Changing a nanobody against a GSKIP domain-containing protein

The target is a GSKIP domain-containing protein from Flustrina, and the sequence used here may be a single domain of it. Its site spans strands, the loops beside them and a helical stretch, with a mix of hydrophobic and charged side chains.

Target sequence: MEDYDLRNECSRIITEIQPHVSSAEVSKTLEYTYSVAHMNLVTKEDIKMCVRLTARGFEIVGDEFDTANKEPTITYELIDQLLSDLSPKYRESFSYLLAQKLQNLQ

The binder is a nanobody (VHH) of 114 residues, with three variable loops, CDR1 to CDR3.

Starting sequence: QVQLQESGGGLVQAGGSLRLSCAASGSIDDGYTMGWYRQAPGKQREFVAISHGDIEGVAGSVKGRFTISRDNAKNTVYLQMNSLEPEDTAVYYCNVYYNKRDYWGQGTQVTVSA

The two are predicted to dock like this:
């Protein structure tokens, strides 16, 4: 029941999205606990953001690293949904990998 | 379906400014992303700017010169282009990403003379 730790989830997500963004790291200054985690993202479009993860999901809370100064109006269940809305190159990254895989299946 | 109406392109001398507009209409609610792309002759279409909610971004090549903004009441996005250079010459396309689909305008020509 209390085995869920959002820090572990945040770390896993950061690893999964690395190929599709310019950078993703845990915030070193904002809350990083079992119930709230923050990460700093840079998309391949060079858009910086700070994202908060809670039991409710993912919210953009800042437009700079380590910043939680925005009132989010959208909560995403999946980081893929957030990044697909903000980053056309994130969406293309999956398409490119699929095309390479199909090319190799000759 | 989403319809896009672009305007504001034209001819300008280097160092000048232009403001592009793109109005979205049709079956569209909140939660859409608007942006600008450009394509110079013989080149691939490239990202210029994006706006989603309170988040805005511009390509590194135009950072500090171009600004994206929007008017939520009119579902309209603007691209303010300052300190224009001849290398900014291109057809500029408006883009809307909504409900997992991309919608594109017909493009507006921007020409920057030396």
């Amino acid at each position: 029941m209390e085995d869920y730790d959002l820090r572990n989830e945040c770390s896993r997500i950061i690893t999964e999205i690395q190929p599709h963004v310019s950078s993703a790291e845990v915030s070193k200054t904002l809350e990083y606990t079992y119930s709230v985690a923050h990460m700093n993202l840079v998309t391949k479009e060079d858009i910086k953001m700070c994202v908060r993860l809670t039991a409710r999901g993912f919210e953009i809370v800042g437009d700079e690293f380590d910043t939680a100064n925005k009132e989010p109006t959208i909560t995403y269940e999946l980081i893929d949904q957030l990044l697909s809305d903000l980053s056309p190159k994130y969406r293309e990254s999956f398409s490119y990998l699929l095309a390479q895989k199909l090319q190799n299946l000759q | 379906q989403v319809q896009l109406q672009e305007s504001g392109g034209g001819l300008v001398q280097a160092g000048g400014s232009l403001r592009l507009s793109c109005a979205a209409s049709g079956s569209i609610d909140d939660g859409y992303t608007m942006g600008w792309y450009r394509q110079a002759p013989g080149k691939q279409r490239e990202f210029v700017a994006i706006s989603h909610g309170d988040i805005e971004g511009v390509a590194g090549s135009v950072k500090g010169r171009f600004t994206i903004s929007r008017d939520n009441a009119k579902n309209t996005v603007y691209l303010q282009m300052n300190s224009l250079e001849p290398e900014d010459t291109a057809v500029y396309y408006c883009n809307v990403y909504y409900n997992k689909r991309d919608y594109w305008g017909q493009g507006t020509q921007v020409t920057v003379s030396a």

Numbering runs sequentially along each chain and follows no antibody scheme. Nothing here is measured: all structures and outcomes are computed predictions. Each variant is compared with the parent sequence, meaning the best design so far. At first this is the starting nanobody, which the model cannot place on the target with confidence.

Introduced into the binder's CDR2, I55Q is predicted to be a roughly neutral change for binding. A polar amide replaces a branched hydrocarbon, but the pose is uncertain before and after, so the result says little about what this position needs. The parent sequence stays.

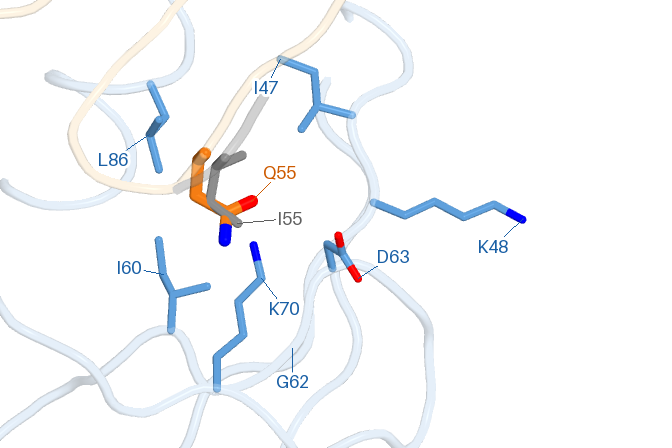
Close-up of I55Q near target I47, I60, D63 and L86, with the old side chain in gray, the new one in orange and target residues in blue. These views use one predicted model apiece and draw its polar contacts as dashes; a bond that most other predictions lack is treated as absent in the text.

The predicted effect of T33R in CDR1 with D54Y in CDR2, judged against the parent sequence, is a reduction in binding. Both changes add bulk, and together they make the binder more positive. With no dependable pose, neither can be singled out, and both are dropped.

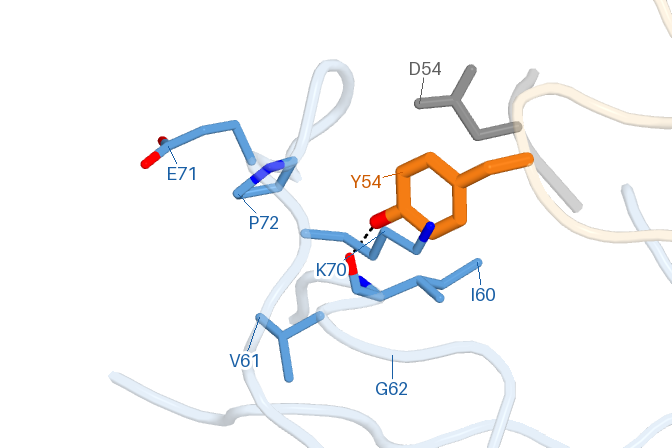
Close-up of D54Y with target I60, G62, K70 and P72.

With T33V in CDR1 and Y97E in CDR3, the modelled interaction is undermined. The first change removes a hydroxyl and the second trades an aromatic ring for an acid. The binder's placement remains uncertain, leaving no contacts to explain the loss, and the pair is set aside.

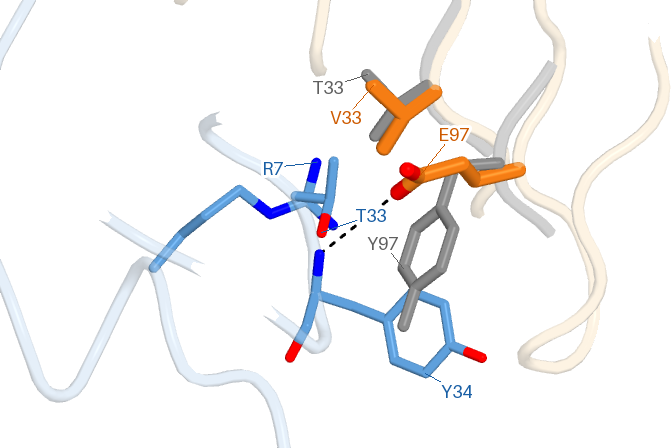
Close-up of Y97E and T33V, with the old binder laid onto the new pose and the target's R7, T33 and Y34 drawn.

Y97S on its own is expected to weaken binding. Serine keeps a hydroxyl but gives up the ring. There is still no reliable pose, though the result suggests that the large aromatic surface is useful. The binder keeps Y97.

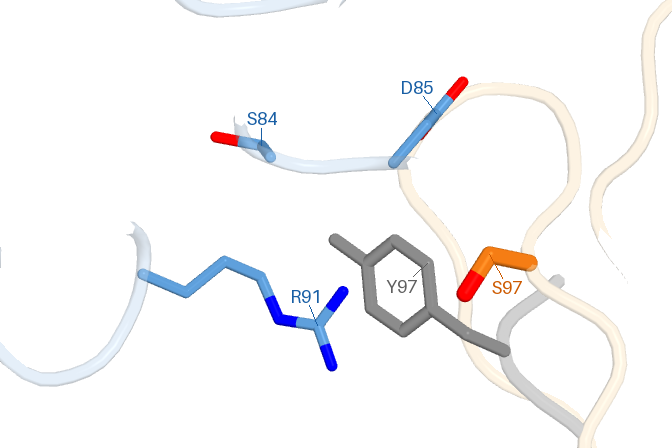
Close-up of Y97S with target S84, D85 and R91.

The next variant carries Y97D, and the computed verdict is an impaired binder. Again there are no trustworthy contacts to read. Serine, aspartate and, in a pair, glutamate have all fared worse than tyrosine, so losing the ring is a simpler explanation than gaining a charge. The change is not kept.

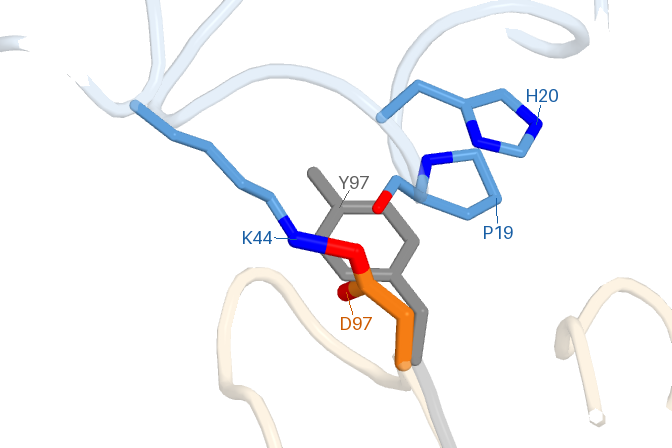
Close-up of Y97D, with the old binder laid onto the new pose, beside target P19, H20 and K44.

With D54V applied in CDR2, predicted binding is greatly enhanced. The binder now has a confident pose, in which V54 rests against target I60 and K70. Valine can cover the isoleucine and the hydrocarbon stem of the lysine, whereas aspartate would probably pay a large price for shedding water there. This variant becomes the parent sequence.

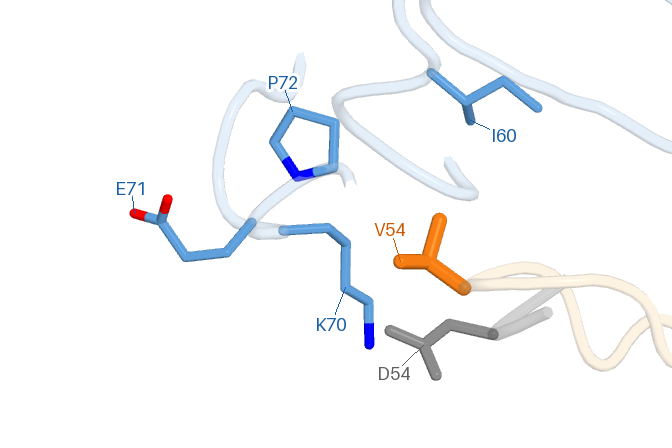
Close-up of D54V with target I60, K70, E71 and P72.

Introduced together, T33R and G57L are a predicted setback for binding. Binder T33 hydrogen bonds to the backbone of target D85; the arginine instead bonds to the backbone of L86 and lies against that residue. In CDR2, L57 meets target I47 and D63, where glycine only grazed I47. The pose shifts, and binder H52 picks up target I74 and D85. However, binder I50 loses target I47, and V54 leaves I60 and K70 for T73. The added bulk seems to displace useful packing, and neither change is kept.

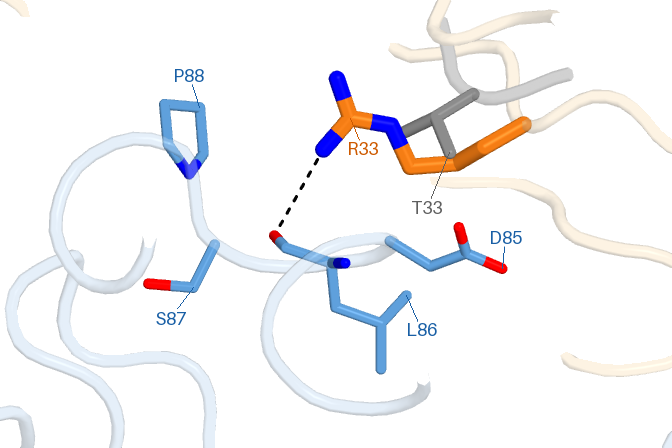
Close-up of T33R with target D85, L86, S87 and P88.

The computed effect of T33S with K100N is about neutral. In this model the serine only brushes target D85, without the backbone hydrogen bond that threonine makes. Binder position 100, in CDR3, has no lasting contact as either lysine or asparagine. The pair is tolerated, but the parent sequence stays.

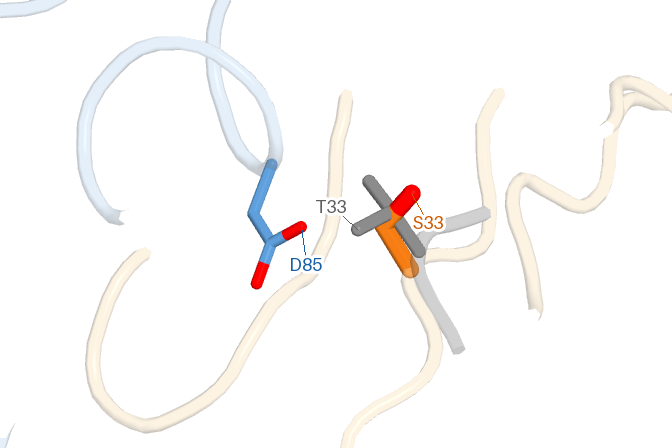
Close-up of T33S with target D85.

Due to I50N in CDR2, the predicted interaction is undermined. Isoleucine sits against target I47 and L86, while asparagine offers a hydrogen bond to the L86 backbone in place of that packing. Binder V54 also loses target I60. A polar bond appears to be poor compensation for uncovering this hydrophobic patch, and I50 is retained.

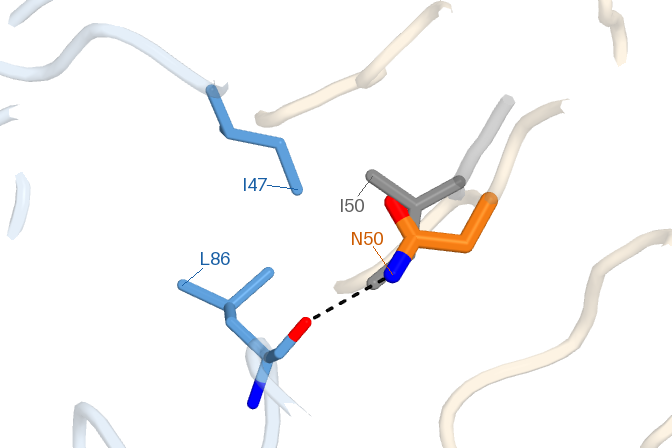
Close-up of I50N with target I47 and L86.

Y97W is expected to strengthen binding. Tyrosine lies against target D85 and R91, and tryptophan keeps that packing while adding a hydrogen bond to D85. The indole has a broad face and an NH donor, which plausibly suit a neighboring arginine and aspartate. This also fits the earlier losses on removing the ring. W97 joins the parent sequence.

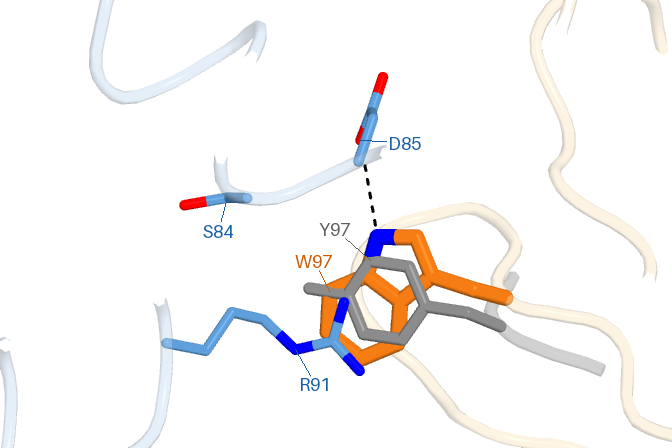
Close-up of Y97W with target S84, D85 and R91.

For the variant with G53Q and G57M, both in CDR2, the computed verdict is an impaired binder. The glycines hardly touch the target. Q53 now hydrogen bonds to target T73 and meets I74, M57 reaches target I47, K48 and D63, and binder Y37 gains target P88. Meanwhile binder V54 loses target I60 and K70, and binder I55 loses D63. As in the variant with L57, new contacts seem to come at the expense of the loop's existing fit. Both changes are dropped.

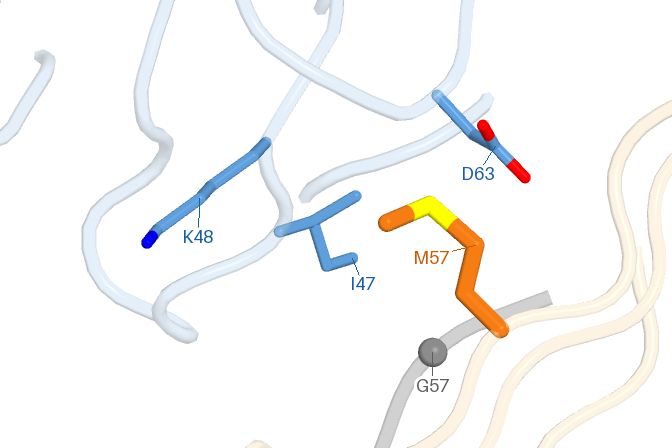
Close-up of G57M with target I47, K48 and D63.

With G31D in CDR1 and V58L in CDR2, binding is predicted to be reduced. G31 grazes target I74 and D85, and the aspartate grazes only I74. L58 loses valine's faint contact with target I47. An acid close to target D85 may be unfavorable, but such marginal contacts do not settle the cause. The parent sequence is unchanged.

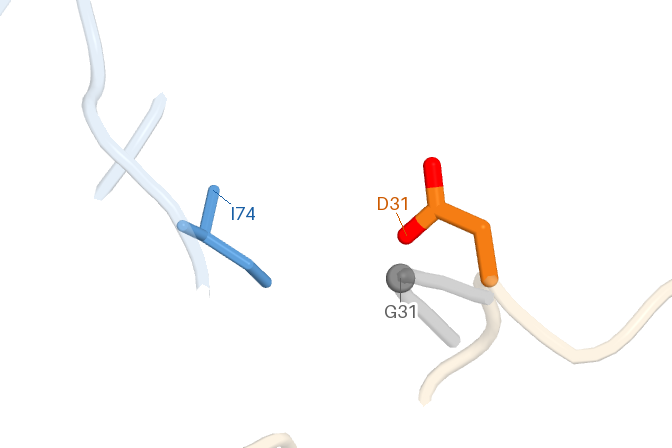
Close-up of G31D with target I74.

Introduced into CDR1, Y32N and T33S are a predicted improvement for binding. Binder position 32 has no steady contact before or after, and S33 keeps the hydrogen bond to the backbone of target D85, so the contacts do not explain the gain. T33S was part of a neutral pair earlier, which hints at N32 without isolating it. Both changes are carried forward.

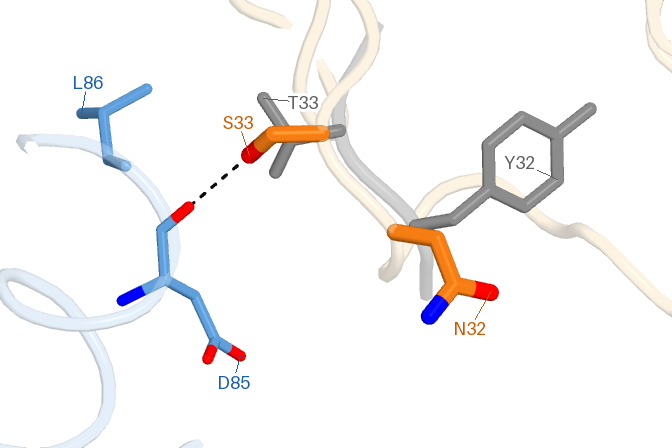
Close-up of T33S and Y32N with target D85 and L86.

The predicted effect of H52Y in CDR2 is a large reduction in binding. Histidine hydrogen bonds to target Y76 and packs against D85 and L86. Tyrosine keeps these contacts, adds packing on I74 and Y76, and bonds to D85 as well, so lost contacts cannot account for the result. The longer ring may crowd a space that fits histidine. H52 stays.

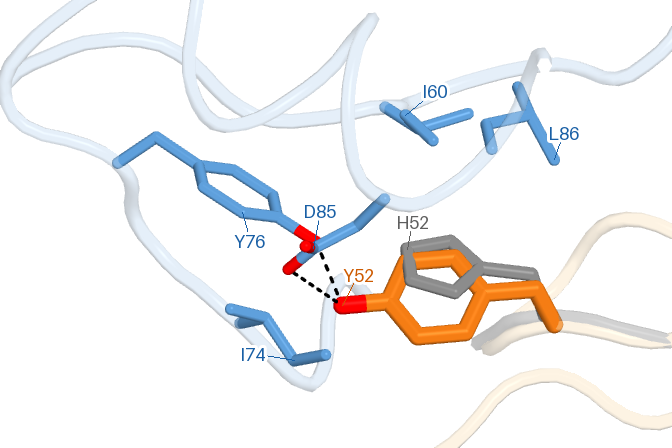
Close-up of H52Y with target I60, I74, Y76, D85 and L86.

With G31F and G53V, the modelled interaction is reinforced. F31 makes no steady contact, and V53, like the glycine, only skims target T73 and I74. The differences lie elsewhere: binder N32 gains a hydrogen bond to target D85, binder Y37 meets P88, and binder I55 reaches M49. Binder H52 gives up its packing on D85, and W97 its hydrogen bond to that residue. Replacing flexible glycines may settle the loops, though neither change can take the credit alone. Both enter the parent sequence.

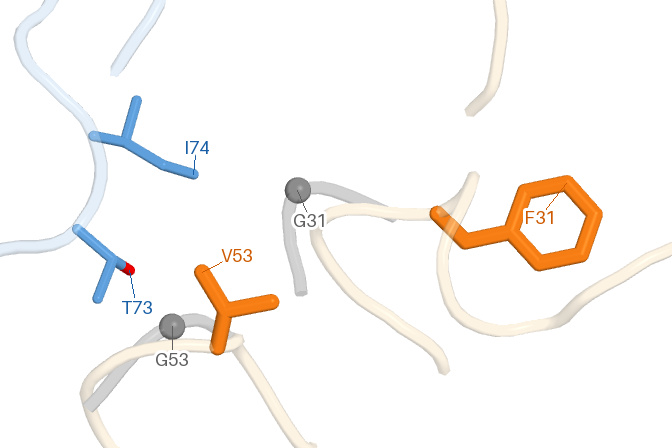
Close-up of G53V and G31F with target T73 and I74.

H52I with V58K is expected to weaken binding sharply. I52 packs against target I47 and L86 but cannot make histidine's hydrogen bond to Y76, and K58 loses valine's light touch on target E45. Binder S33 loses its bond to the D85 backbone, V54 loses target K70, and I50 moves from target L86 to P88. The causes are not separable, but together with H52Y this suggests that position 52 needs a compact polar ring. The pair is discarded.

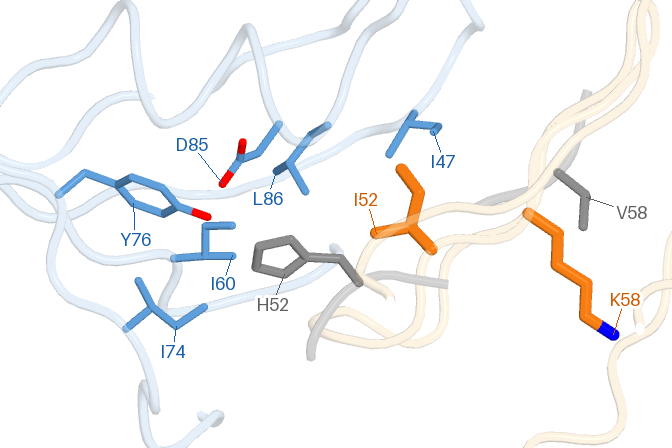
Close-up of H52I and V58K with target I47, I60, Y76, D85 and L86.

For the I55H variant, the computed verdict is a severely impaired binder. Isoleucine nestles among target M49, I60, D63 and L86. Histidine keeps those neighbors and adds hydrogen bonds to D63, K70 and the K48 backbone. Around it, binder H52 switches its bond from target Y76 to D85, N32 loses its bond to D85, and V54 trades packing on K70 for a backbone hydrogen bond. A polar ring probably fits this largely hydrophobic pocket poorly and disturbs its surroundings. The neutral result for polar I55Q came before there was a settled pose to disturb. I55 is retained.

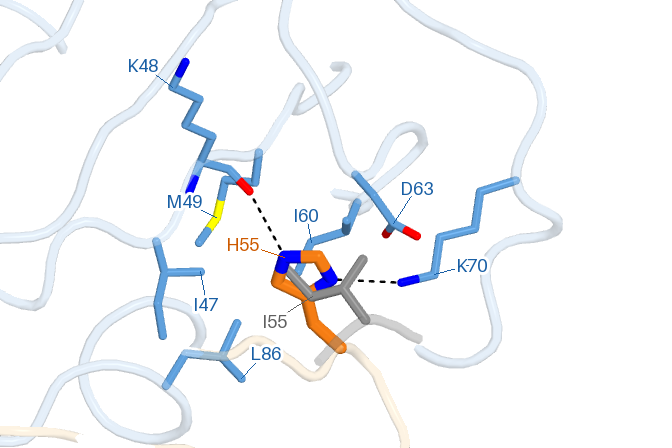
Close-up of I55H with target K48, M49, I60, D63, K70 and L86.

With V54W and D102Q applied, predicted binding is greatly reduced. W54 keeps valine's contacts with target I60 and K70 and spreads onto G62 and D63, while binder I55 loses M49 and D63. In CDR3, D102 forms a salt bridge with target R91, which the uncharged glutamine scarcely reaches. Binder F31, I50 and H52 gain packing, but N32 loses its bond to target D85. Crowding in CDR2, the missing charge pair or both could be responsible, and neither change is kept.

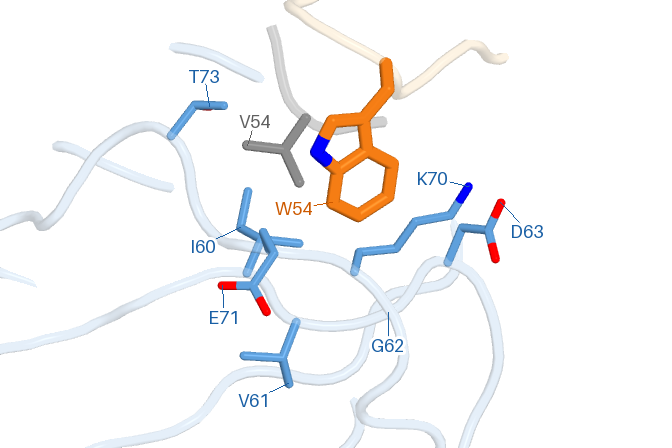
Close-up of V54W with target I60, G62, D63 and K70.

The best design overall carries G31F, Y32N, T33S, G53V, D54V and Y97W. It has a confident modelled interface and is predicted to bind far better than the starting nanobody.

Final sequence: QVQLQESGGGLVQAGGSLRLSCAASGSIDDFNSMGWYRQAPGKQREFVAISHVVIEGVAGSVKGRFTISRDNAKNTVYLQMNSLEPEDTAVYYCNVWYNKRDYWGQGTQVTVSA

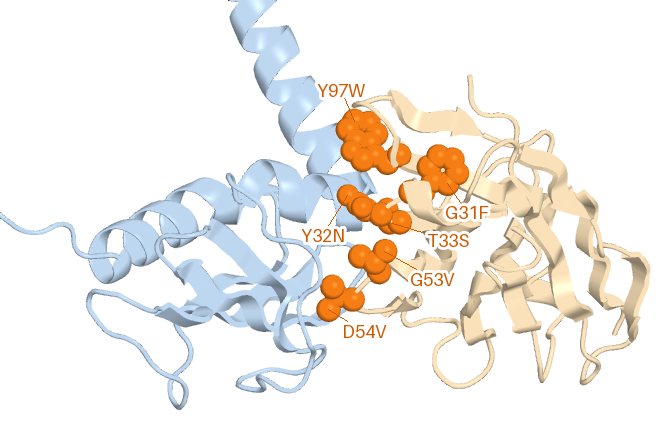
The whole final complex, with the target in pale blue, the binder in pale orange and the side chains that differ from the start as orange spheres.

The predictions favor a binder that covers the target's hydrophobic patch with modest aliphatic side chains from CDR2. Valine at binder position 54, the clearest single gain, rests on target I60 and K70. Isoleucine at 55 fits among M49, I60, D63 and L86, and isoleucine at 50 covers L86. Beside them, histidine at 52 bonds to target Y76. The binder's framework residues F47 and Y37, never varied, extend the surface to target E45 and I47 and to P88, respectively.

Along the target helix, the models favor a large aromatic at binder position 97, best as tryptophan, against S84, D85 and R91. The small polar binder residues N32 and S33 bond to target D85, and the acid at 102 pairs with target R91, though none of these three is tested alone.

The predictions argue against asparagine at binder position 50, histidine at 55, an acid at 54, replacing H52, and removing the ring at 97. Long or bulky residues at 33, 54 and 57 also call for caution, although they appear only in paired changes. Extra contacts and hydrogen bonds often accompany weaker predicted binding here, especially when they displace the existing packing of CDR2.